**How an antibody Fv comes to fit an anti-sigma factor antagonist**

The target is an anti-sigma factor antagonist from Acidobacteriota.

Target sequence: MLEIQTRRVEPDIVVLEIAGKITLGRESKELEWATENLVREQQKKIIFDLTGVTRIDSTGVGIIVMSAAQVKNSGGELRVAGAMGHVEQVLRLSSVDKLVALHPSATAAATGF

Starting antibody, heavy and light variable domains: VH: DVQLQESGPSLVKPSQTLSLTCSVTGDSVSRLRWSWIRKFPGNRLEYMGYVAPSGVTTYNPSLKSRISITRDTSKNQYYLDLNSVTTEDTATYYCANRGNIYWGQGTLVTVSA VL: DIVLTQSPATLSVTPGNSVSLSCRASQSVSNKLHWYQQKSHESPRLLIKFASNLESGIPSRFSGSGSGTDFTLSINSVETEDFGMYFCQQSVLAPNTFGGGTKLEIK

The two are predicted to dock like this:
Amino acid sequence: MLEIQTRRVEPDIVVLEIAGKITLGRESKELEWATENLVREQQKKIIFDLTGVTRIDSTGVGIIVMSAAQVKNSGGELRVAGAMGHVEQVLRLSSVDKLVALHPSATAAATGF
Amino acid sequence: DVQLQESGPSLVKPSQTLSLTCSVTGDSVSRLRWSWIRKFPGNRLEYMGYVAPSGVTTYNPSLKSRISITRDTSKNQYYLDLNSVTTEDTATYYCANRGNIYWGQGTLVTVSA
Amino acid sequence: DIVLTQSPATLSVTPGNSVSLSCRASQSVSNKLHWYQQKSHESPRLLIKFASNLESGIPSRFSGSGSGTDFTLSINSVETEDFGMYFCQQSVLAPNTFGGGTKLEIK
Repeated sequence: MLEIQTRRVEPDIVVLEIAGKITLGRESKELEWATENLVREQQKKIIFDLTGVTRIDSTGVGIIVMSAAQVKNSGGELRVAGAMGHVEQVLRLSSVDKLVALHPSATAAATGF
Repeated sequence: DVQLQESGPSLVKPSQTLSLTCSVTGDSVSRLRWSWIRKFPGNRLEYMGYVAPSGVTTYNPSLKSRISITRDTSKNQYYLDLNSVTTEDTATYYCANRGNIYWGQGTLVTVSA
Repeated sequence: DIVLTQSPATLSVTPGNSVSLSCRASQSVSNKLHWYQQKSHESPRLLIKFASNLESGIPSRFSGSGSGTDFTLSINSVETEDFGMYFCQQSVLAPNTFGGGTKLEIK
């Protein structure tokens, strides 16, 4: 199961608060859709807050990478926040940290954004 | 599965603080979004706010600085404080989570002199 | 805030007939529109999530459609147990606002 909630940090940052699992299935499709909608709405500064994420597989890693590329192609930037423990290890082993800034919290990710 | 139960006073005097507790079993208050929602006489629902897995709170602007949502992970509870109540705050108060799939039974709080 | 406007406010129907309830959003909510039923003295019950996905355990006579700003909840062949309040809710932007509700009552 995956839950995604959008909130804003003024003036122009959008945070996706993600909870549950980012794995193969309908749940990963929802994250793709959420990103596509933000790009369509011309949002340029996007943070994925993964604090509530308990599991990520290779499909989930792929979606984060594709989302970062989609945002970059629109002239924006995607940052990742709050990945801890196993989720952080998976992201670092998959070299996601070379493509996307990883931050300890959404507050840290928003700083200087 | 997840169960939620509201508790607190059923009667509060105007100008006082309304304080409610939601006791949660079957999941952790630190992992998901945990919400307070109220239903006024006349069947209008109002989303009051939530606490995210990160601990960040987001409140309905209509409640401005009167509302506070906190949690205690050791007791697996989260709380609503609503300051400076008036008779217009008379409502049935619900706690809810997971995109509002799981709801408590609701507790009627009457604000009266 | 995103405002959700539900119409009609009250809908009188004879059991066996079909009805449609409308929810319109003040700005696009994509497919992040959910429908709830609330009967007297009960907590709200989720019927449909993401505009059209029927929640487990909900009868197939309920269906949802729409995207963007215009959404519809349909009940095919209304049964006596279906009378009560129906609310839409958006989850694209906090606060996750509710519509004003439609009361479904016996004609």

Every structure here is a computed model, and each effect on binding comes from comparing how a structure prediction model scores the interfaces, not from a laboratory measurement. Residues are numbered sequentially along each chain.

The first variant carries three light-chain swaps: p.Lys32Gln in CDR-L1, and p.Ser91Asn and p.Val92Lys in CDR-L3. Versus the starting antibody, it is predicted to bind far better, so all three swaps pass into the baseline. Before the change, light Lys32 has no lasting contact with the target, and light Ser91 and Val92 only graze target Gln5 and Thr6. Afterwards, light Gln32 hydrogen-bonds to target Thr6, the side chain of light Asn91 hydrogen-bonds to the backbone of target Ile4, and light Lys92 forms a salt bridge with target Glu41. The likely reason is that idle or weakly engaged side chains now have polar and charged partners, though the three arrive together and their shares can't be separated.

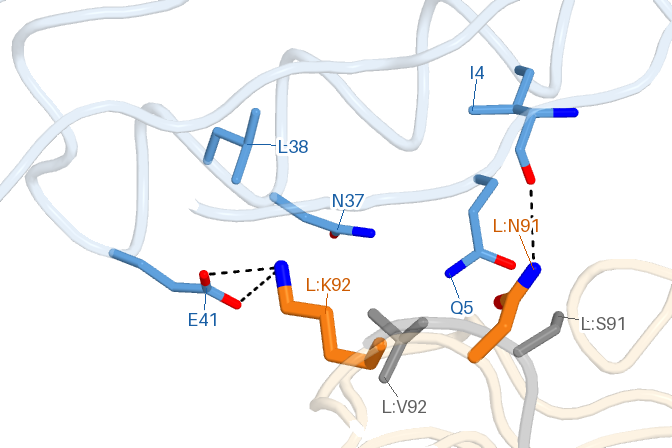
Light-chain p.Val92Lys and p.Ser91Asn, with the old side chains in gray, the new ones in orange, and target residues Ile4, Gln5, Asn37, Leu38 and Glu41 in blue. Dashes in these pictures mark polar contacts in a single prediction; only those that persist from model to model count as bonds in the text.

The next variant combines heavy-chain p.Arg31Ser in CDR-H1 and p.Ile101Leu in CDR-H3 with light-chain p.Lys92Val, which restores the original valine. Of the two, the better predicted binder is the baseline, by a large margin, and it stays unchanged. In the baseline, heavy Arg31 lies at the edge of target Gly52 and Thr54, heavy Ile101 rests against target Met1, and light Lys92 pairs with target Glu41. The variant's placement on the target is too uncertain for its new contacts to be read. Valine carries no charge and can't replace the salt bridge to Glu41, which may be part of the loss, but the other two swaps could contribute as well.

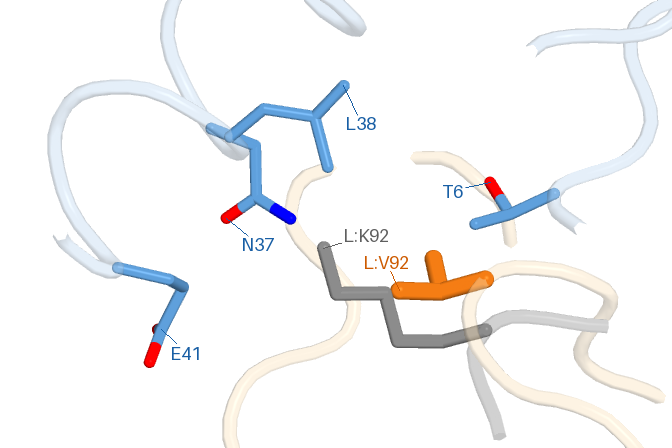
Light-chain p.Lys92Val, shown with target residues Thr6, Asn37, Leu38 and Glu41.

Another variant joins heavy-chain p.Val56Tyr in CDR-H2 and p.Gly99Lys in CDR-H3 to light-chain p.Asn53Tyr in CDR-L2. As a result of these swaps, predicted affinity decreases sharply, and none is kept. Heavy residue 56 lies against target Arg7 either way. Heavy Lys99 keeps the backbone hydrogen bond that glycine makes to target Glu3 and adds salt bridges with target Glu27 and Glu30. Light Asn53, however, hydrogen-bonds to target Glu30 and to the backbone of target Arg26 while touching Trp33, and tyrosine keeps only the Trp33 contact. Contacts from light Gln32, Lys49 and Phe50 to target Thr6, Leu2 and Ile4 also disappear. It seems the new charge pairs don't make up for what is lost around them, although no single swap can be blamed.

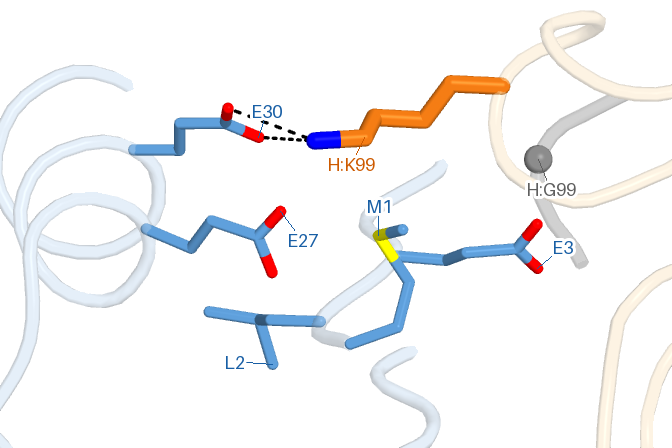
Heavy-chain p.Gly99Lys, shown with target residues Met1, Leu2, Glu3, Glu27 and Glu30.

Next comes a single swap in CDR-H2, heavy-chain p.Tyr50Ser. Versus the baseline, this variant is predicted to bind far worse, and tyrosine stays. Heavy Tyr50 lies against target Gln5 and Glu17 and hydrogen-bonds to Glu17. Serine makes no lasting contact with the target. The probable reason is size: serine is polar, but it is much smaller than tyrosine and leaves both partners unattended. Some light-chain contacts vanish too, including the salt bridge from Lys49 to target Glu27.

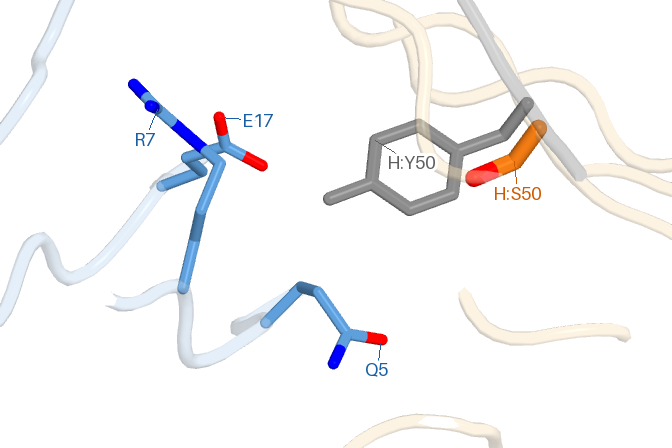
Heavy-chain p.Tyr50Ser, shown with target residues Gln5, Arg7 and Glu17.

In CDR-H3, a variant carries heavy-chain p.Ile101Ala alone. Of the two, the better predicted binder is the variant, by a plain margin, and alanine joins the baseline. Isoleucine rests against target Met1, and so does alanine. The listed contacts therefore don't explain the gain; they show only that the smaller side chain still reaches the same neighbor.

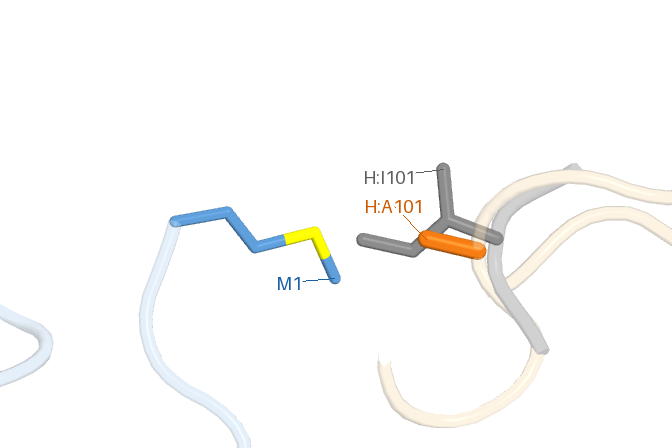
Heavy-chain p.Ile101Ala, shown with target residue Met1.

The following variant makes one swap in CDR-H2, heavy-chain p.Ser54His. As a result, predicted affinity decreases sharply, and serine is retained. Heavy Ser54 sits against target Thr51. With histidine, the model no longer settles on a dependable placement, so its contacts can't be described. The bulkier ring may not fit where the small serine does.

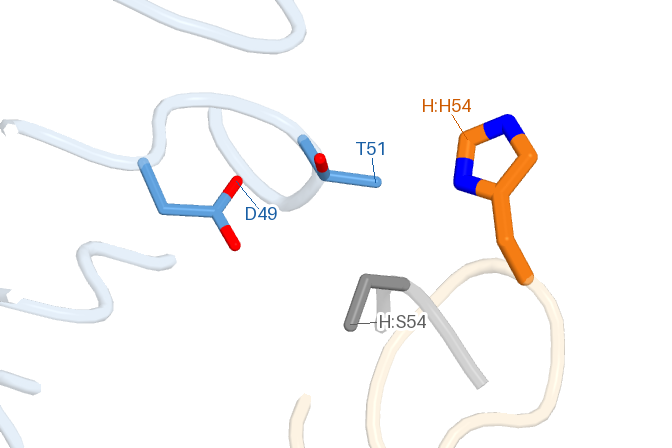
Heavy-chain p.Ser54His, shown with target residues Asp49 and Thr51.

A triple variant then brings together heavy-chain p.Val56Ile, light-chain p.Ser30Gly in CDR-L1 and light-chain p.Asn53Thr. Versus the baseline, it is predicted to bind far worse, and all three are dropped. Heavy Ile56 touches target Arg7 just as valine does. Light Ser30 hydrogen-bonds to target Asn37 and lies against it, while glycine only brushes past. Light Asn53 hydrogen-bonds to target Arg26 and Glu30 and rests on Trp33; threonine keeps the Glu30 bond and touches Arg26, but loses Trp33. The shorter side chains at light 30 and 53 plausibly leave the helical face less well held, though the combination doesn't show which matters more.

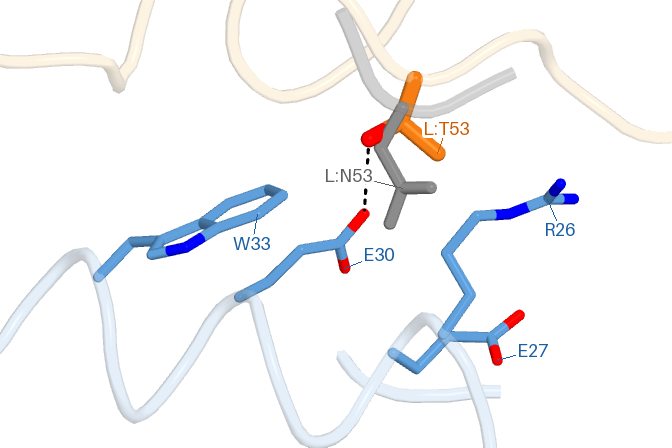
Light-chain p.Asn53Thr, shown with target residues Arg26, Glu27, Glu30 and Trp33.

The next variant pairs two CDR-H3 swaps, heavy-chain p.Arg98Tyr and p.Tyr102Leu, with light-chain p.Lys49Thr in the framework beside CDR-L2. Of the two, the better predicted binder is the baseline, by a plain margin, and it carries on unchanged. Heavy Arg98 gives up its contact with target Met1, and heavy residue 102 has little contact before or after. Light Lys49 forms salt bridges with target Glu27 and Glu30 and hydrogen-bonds to the backbone of target Leu2. Threonine instead hydrogen-bonds to target Arg26 and Glu30. Losing a positive charge beside two glutamates is a reasonable explanation, but the heavy-chain swaps may share in it.

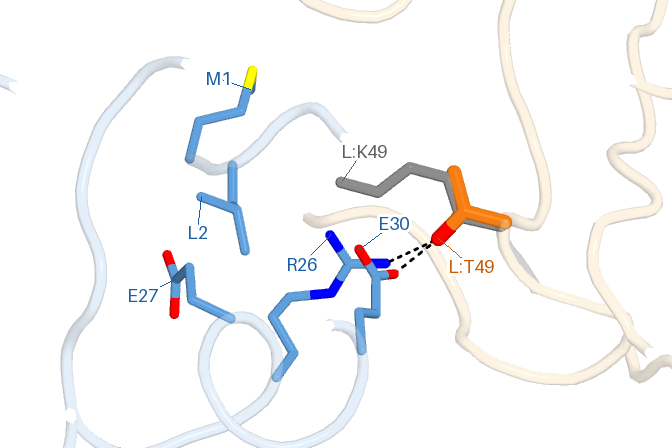
Light-chain p.Lys49Thr, shown with target residues Met1, Leu2, Arg26, Glu27 and Glu30.

Light-chain p.Asn31Leu, in CDR-L1, is tried by itself. As a result of this swap, predicted affinity decreases sharply, and asparagine stays. Light Asn31 hydrogen-bonds to target Asn37, whereas leucine turns to target Trp33. The likely cost is the polar partner, since a hydrophobic side chain can't form that hydrogen bond, and its new contact with the tryptophan doesn't appear to compensate.

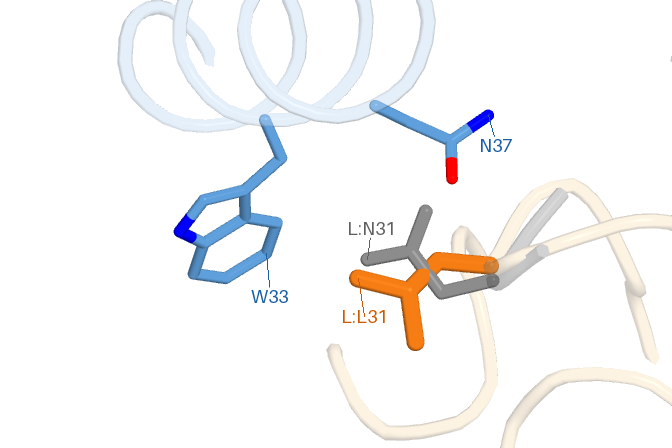
Light-chain p.Asn31Leu, shown with target residues Trp33 and Asn37.

Heavy-chain p.Arg33His, in CDR-H1, is also a lone swap. Versus the baseline, this variant is predicted to bind worse, and arginine is kept. Heavy Arg33 forms salt bridges with target Glu3 and Glu17, and its side chain also hydrogen-bonds to the backbone of Glu17. Histidine still lies against Glu3, Gln5 and Glu17 and hydrogen-bonds to Glu3, but the salt bridges are gone. Histidine is mostly uncharged at neutral pH, so it is probably a weaker partner for two acids.

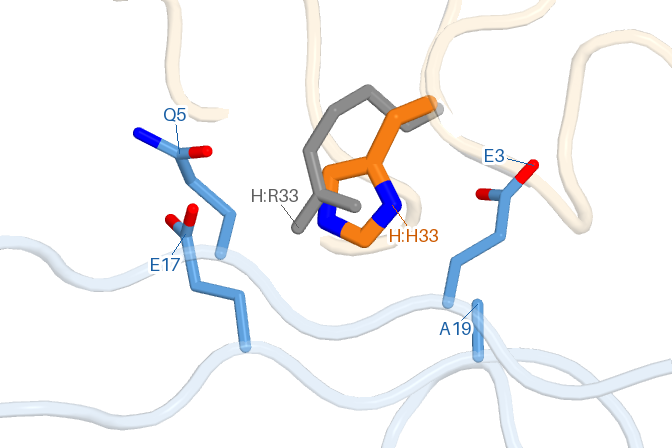
Heavy-chain p.Arg33His, shown with target residues Glu3, Gln5, Glu17 and Ala19.

The same position changes again in a variant with heavy-chain p.Arg33Glu, heavy-chain p.Thr58Tyr in CDR-H2 and light-chain p.Gln32Leu. Of the two, the better predicted binder is the baseline, by a large margin, and nothing carries over. The baseline has heavy Arg33 paired with target Glu3 and Glu17, heavy Thr58 close to target Arg7, and light Gln32 hydrogen-bonded to target Thr6. The variant has no reliable placement from which to read contacts. A glutamate facing two target glutamates should repel them, which may account for much of the loss, while leucine at light 32 also gives up a hydrogen-bonding side chain.

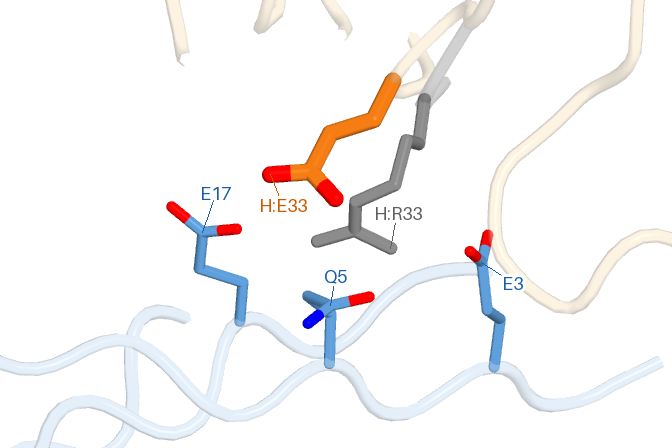
Heavy-chain p.Arg33Glu laid onto the earlier design's pose, with target residues Glu3, Gln5 and Glu17.

In CDR-L2, a variant carries light-chain p.Glu55Leu alone. As a result, predicted affinity increases plainly, and leucine enters the baseline. Light Glu55 sits near target Glu27, negative beside negative. Leucine makes only slight contact with target Met1, so the benefit more likely comes from removing the repulsion than from any new grip.

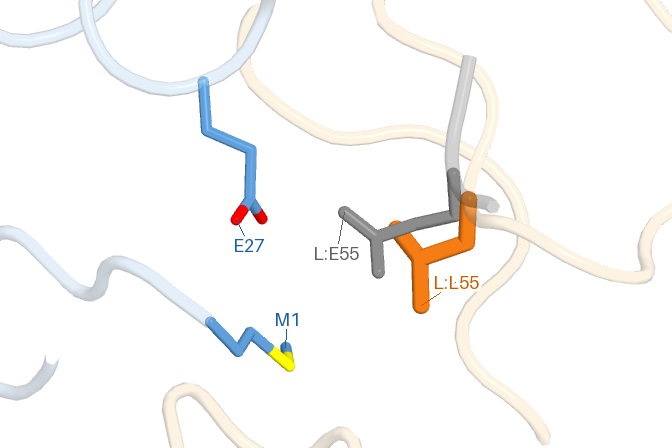
Light-chain p.Glu55Leu, shown with target residues Met1 and Glu27.

Its neighbor is changed next, with light-chain p.Leu54Ser. Versus the baseline, this variant is predicted to bind about equally well, so the baseline keeps leucine. Light Leu54 has no lasting contact with the target. With serine there, the residue's backbone hydrogen-bonds to target Arg26, yet this brings no evident gain, and the contacts don't explain why.

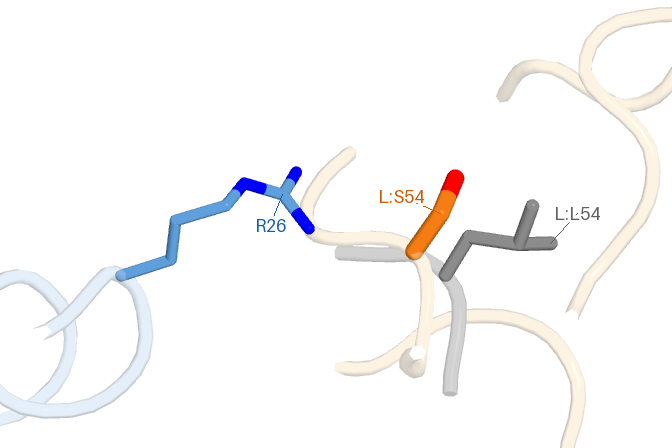
Light-chain p.Leu54Ser, shown with target residue Arg26.

Another triple variant has heavy-chain p.Leu32Gly in CDR-H1, light-chain p.Ser30Asn and light-chain p.Ala94Leu in CDR-L3. Of the two, the better predicted binder is neither, to any clear degree, and the baseline stands. Glycine abandons the contact of heavy Leu32 with target Ala19, while light Leu94 gains one with target Arg7. Light Asn30 still lies against target Asn37 but hydrogen-bonds to Glu41 instead. These gains and losses may roughly cancel.

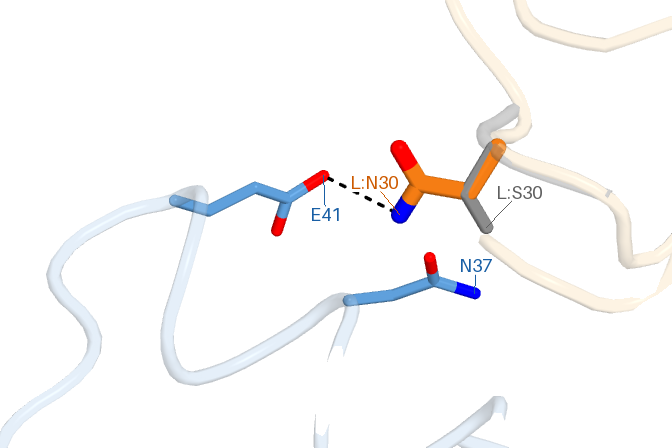
Light-chain p.Ser30Asn from the triple variant, shown with target residues Asn37 and Glu41.

Light-chain p.Ser30Asn is then tested alone. As a result of this swap, predicted affinity decreases plainly, and serine remains. The contacts match those in the triple variant: asparagine stays against target Asn37 and exchanges that hydrogen bond for one to Glu41. That exchange may be unfavorable, but the contacts alone don't prove it. The contrast suggests that the other two swaps, taken together, offset its cost.

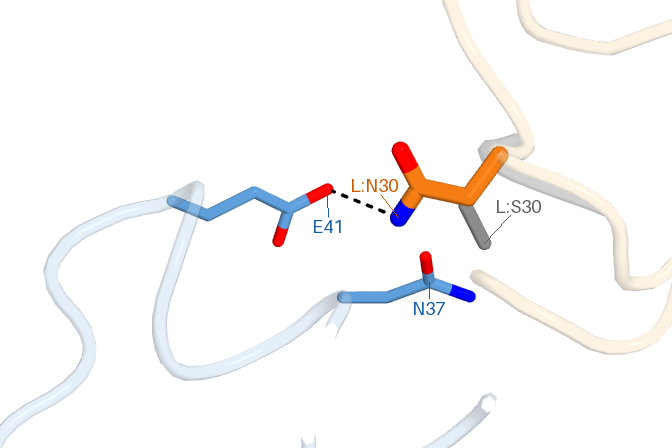
Light-chain p.Ser30Asn on its own, shown with target residues Asn37 and Glu41.

The best design overall is the baseline that carries light-chain p.Lys32Gln, p.Ser91Asn, p.Val92Lys and p.Glu55Leu with heavy-chain p.Ile101Ala, and it is predicted to bind far better than the starting antibody.

Final antibody, heavy and light variable domains: VH: DVQLQESGPSLVKPSQTLSLTCSVTGDSVSRLRWSWIRKFPGNRLEYMGYVAPSGVTTYNPSLKSRISITRDTSKNQYYLDLNSVTTEDTATYYCANRGNAYWGQGTLVTVSA VL: DIVLTQSPATLSVTPGNSVSLSCRASQSVSNQLHWYQQKSHESPRLLIKFASNLLSGIPSRFSGSGSGTDFTLSINSVETEDFGMYFCQQNKLAPNTFGGGTKLEIK

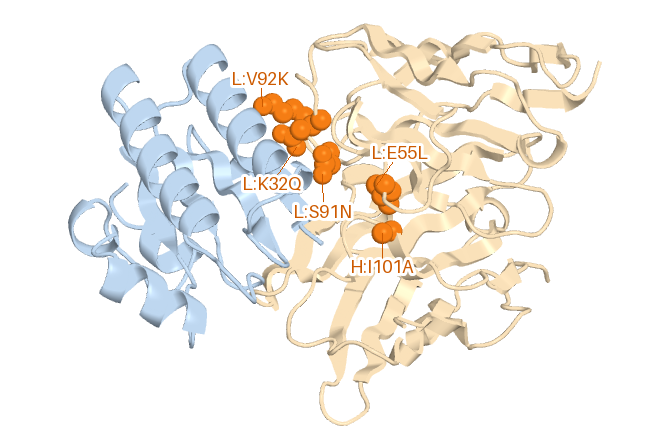
The whole final complex, with the target in pale blue, the antibody in pale orange, and the side chains that differ from the start as orange spheres.

What this target wants, as far as the predictions show, is a binder that answers its acidic residues with positive charge and its polar residues with well-placed hydrogen bonds. On the heavy chain, they favor arginine at 33, facing target Glu3 and Glu17; histidine is weaker there, and glutamate appears in a much weaker combination. They favor tyrosine at 50, large enough to reach Gln5 and Glu17, and small residues at 54 and 101, beside Thr51 and Met1.

On the light chain, asparagine at 31 is strongly favored for its hydrogen bond to target Asn37, and serine is preferred to asparagine at 30. Lysines at 49 and 92 suit target Glu27, Glu30 and Glu41, while asparagine at 53 suits Arg26, Glu30 and Trp33. Polar residues at 32 and 91 fit Thr6 and Ile4. The evidence for these last five positions comes from combined swaps, so it is less certain. Position 54 appears tolerant.

The main things to avoid are a negative charge near target Glu27, as at light 55, a short side chain at heavy 50, and a greasy one at light 31. A new contact is not a gain in itself: several variants add one and still fare no better, so what a swap gives up deserves as much attention as what it adds.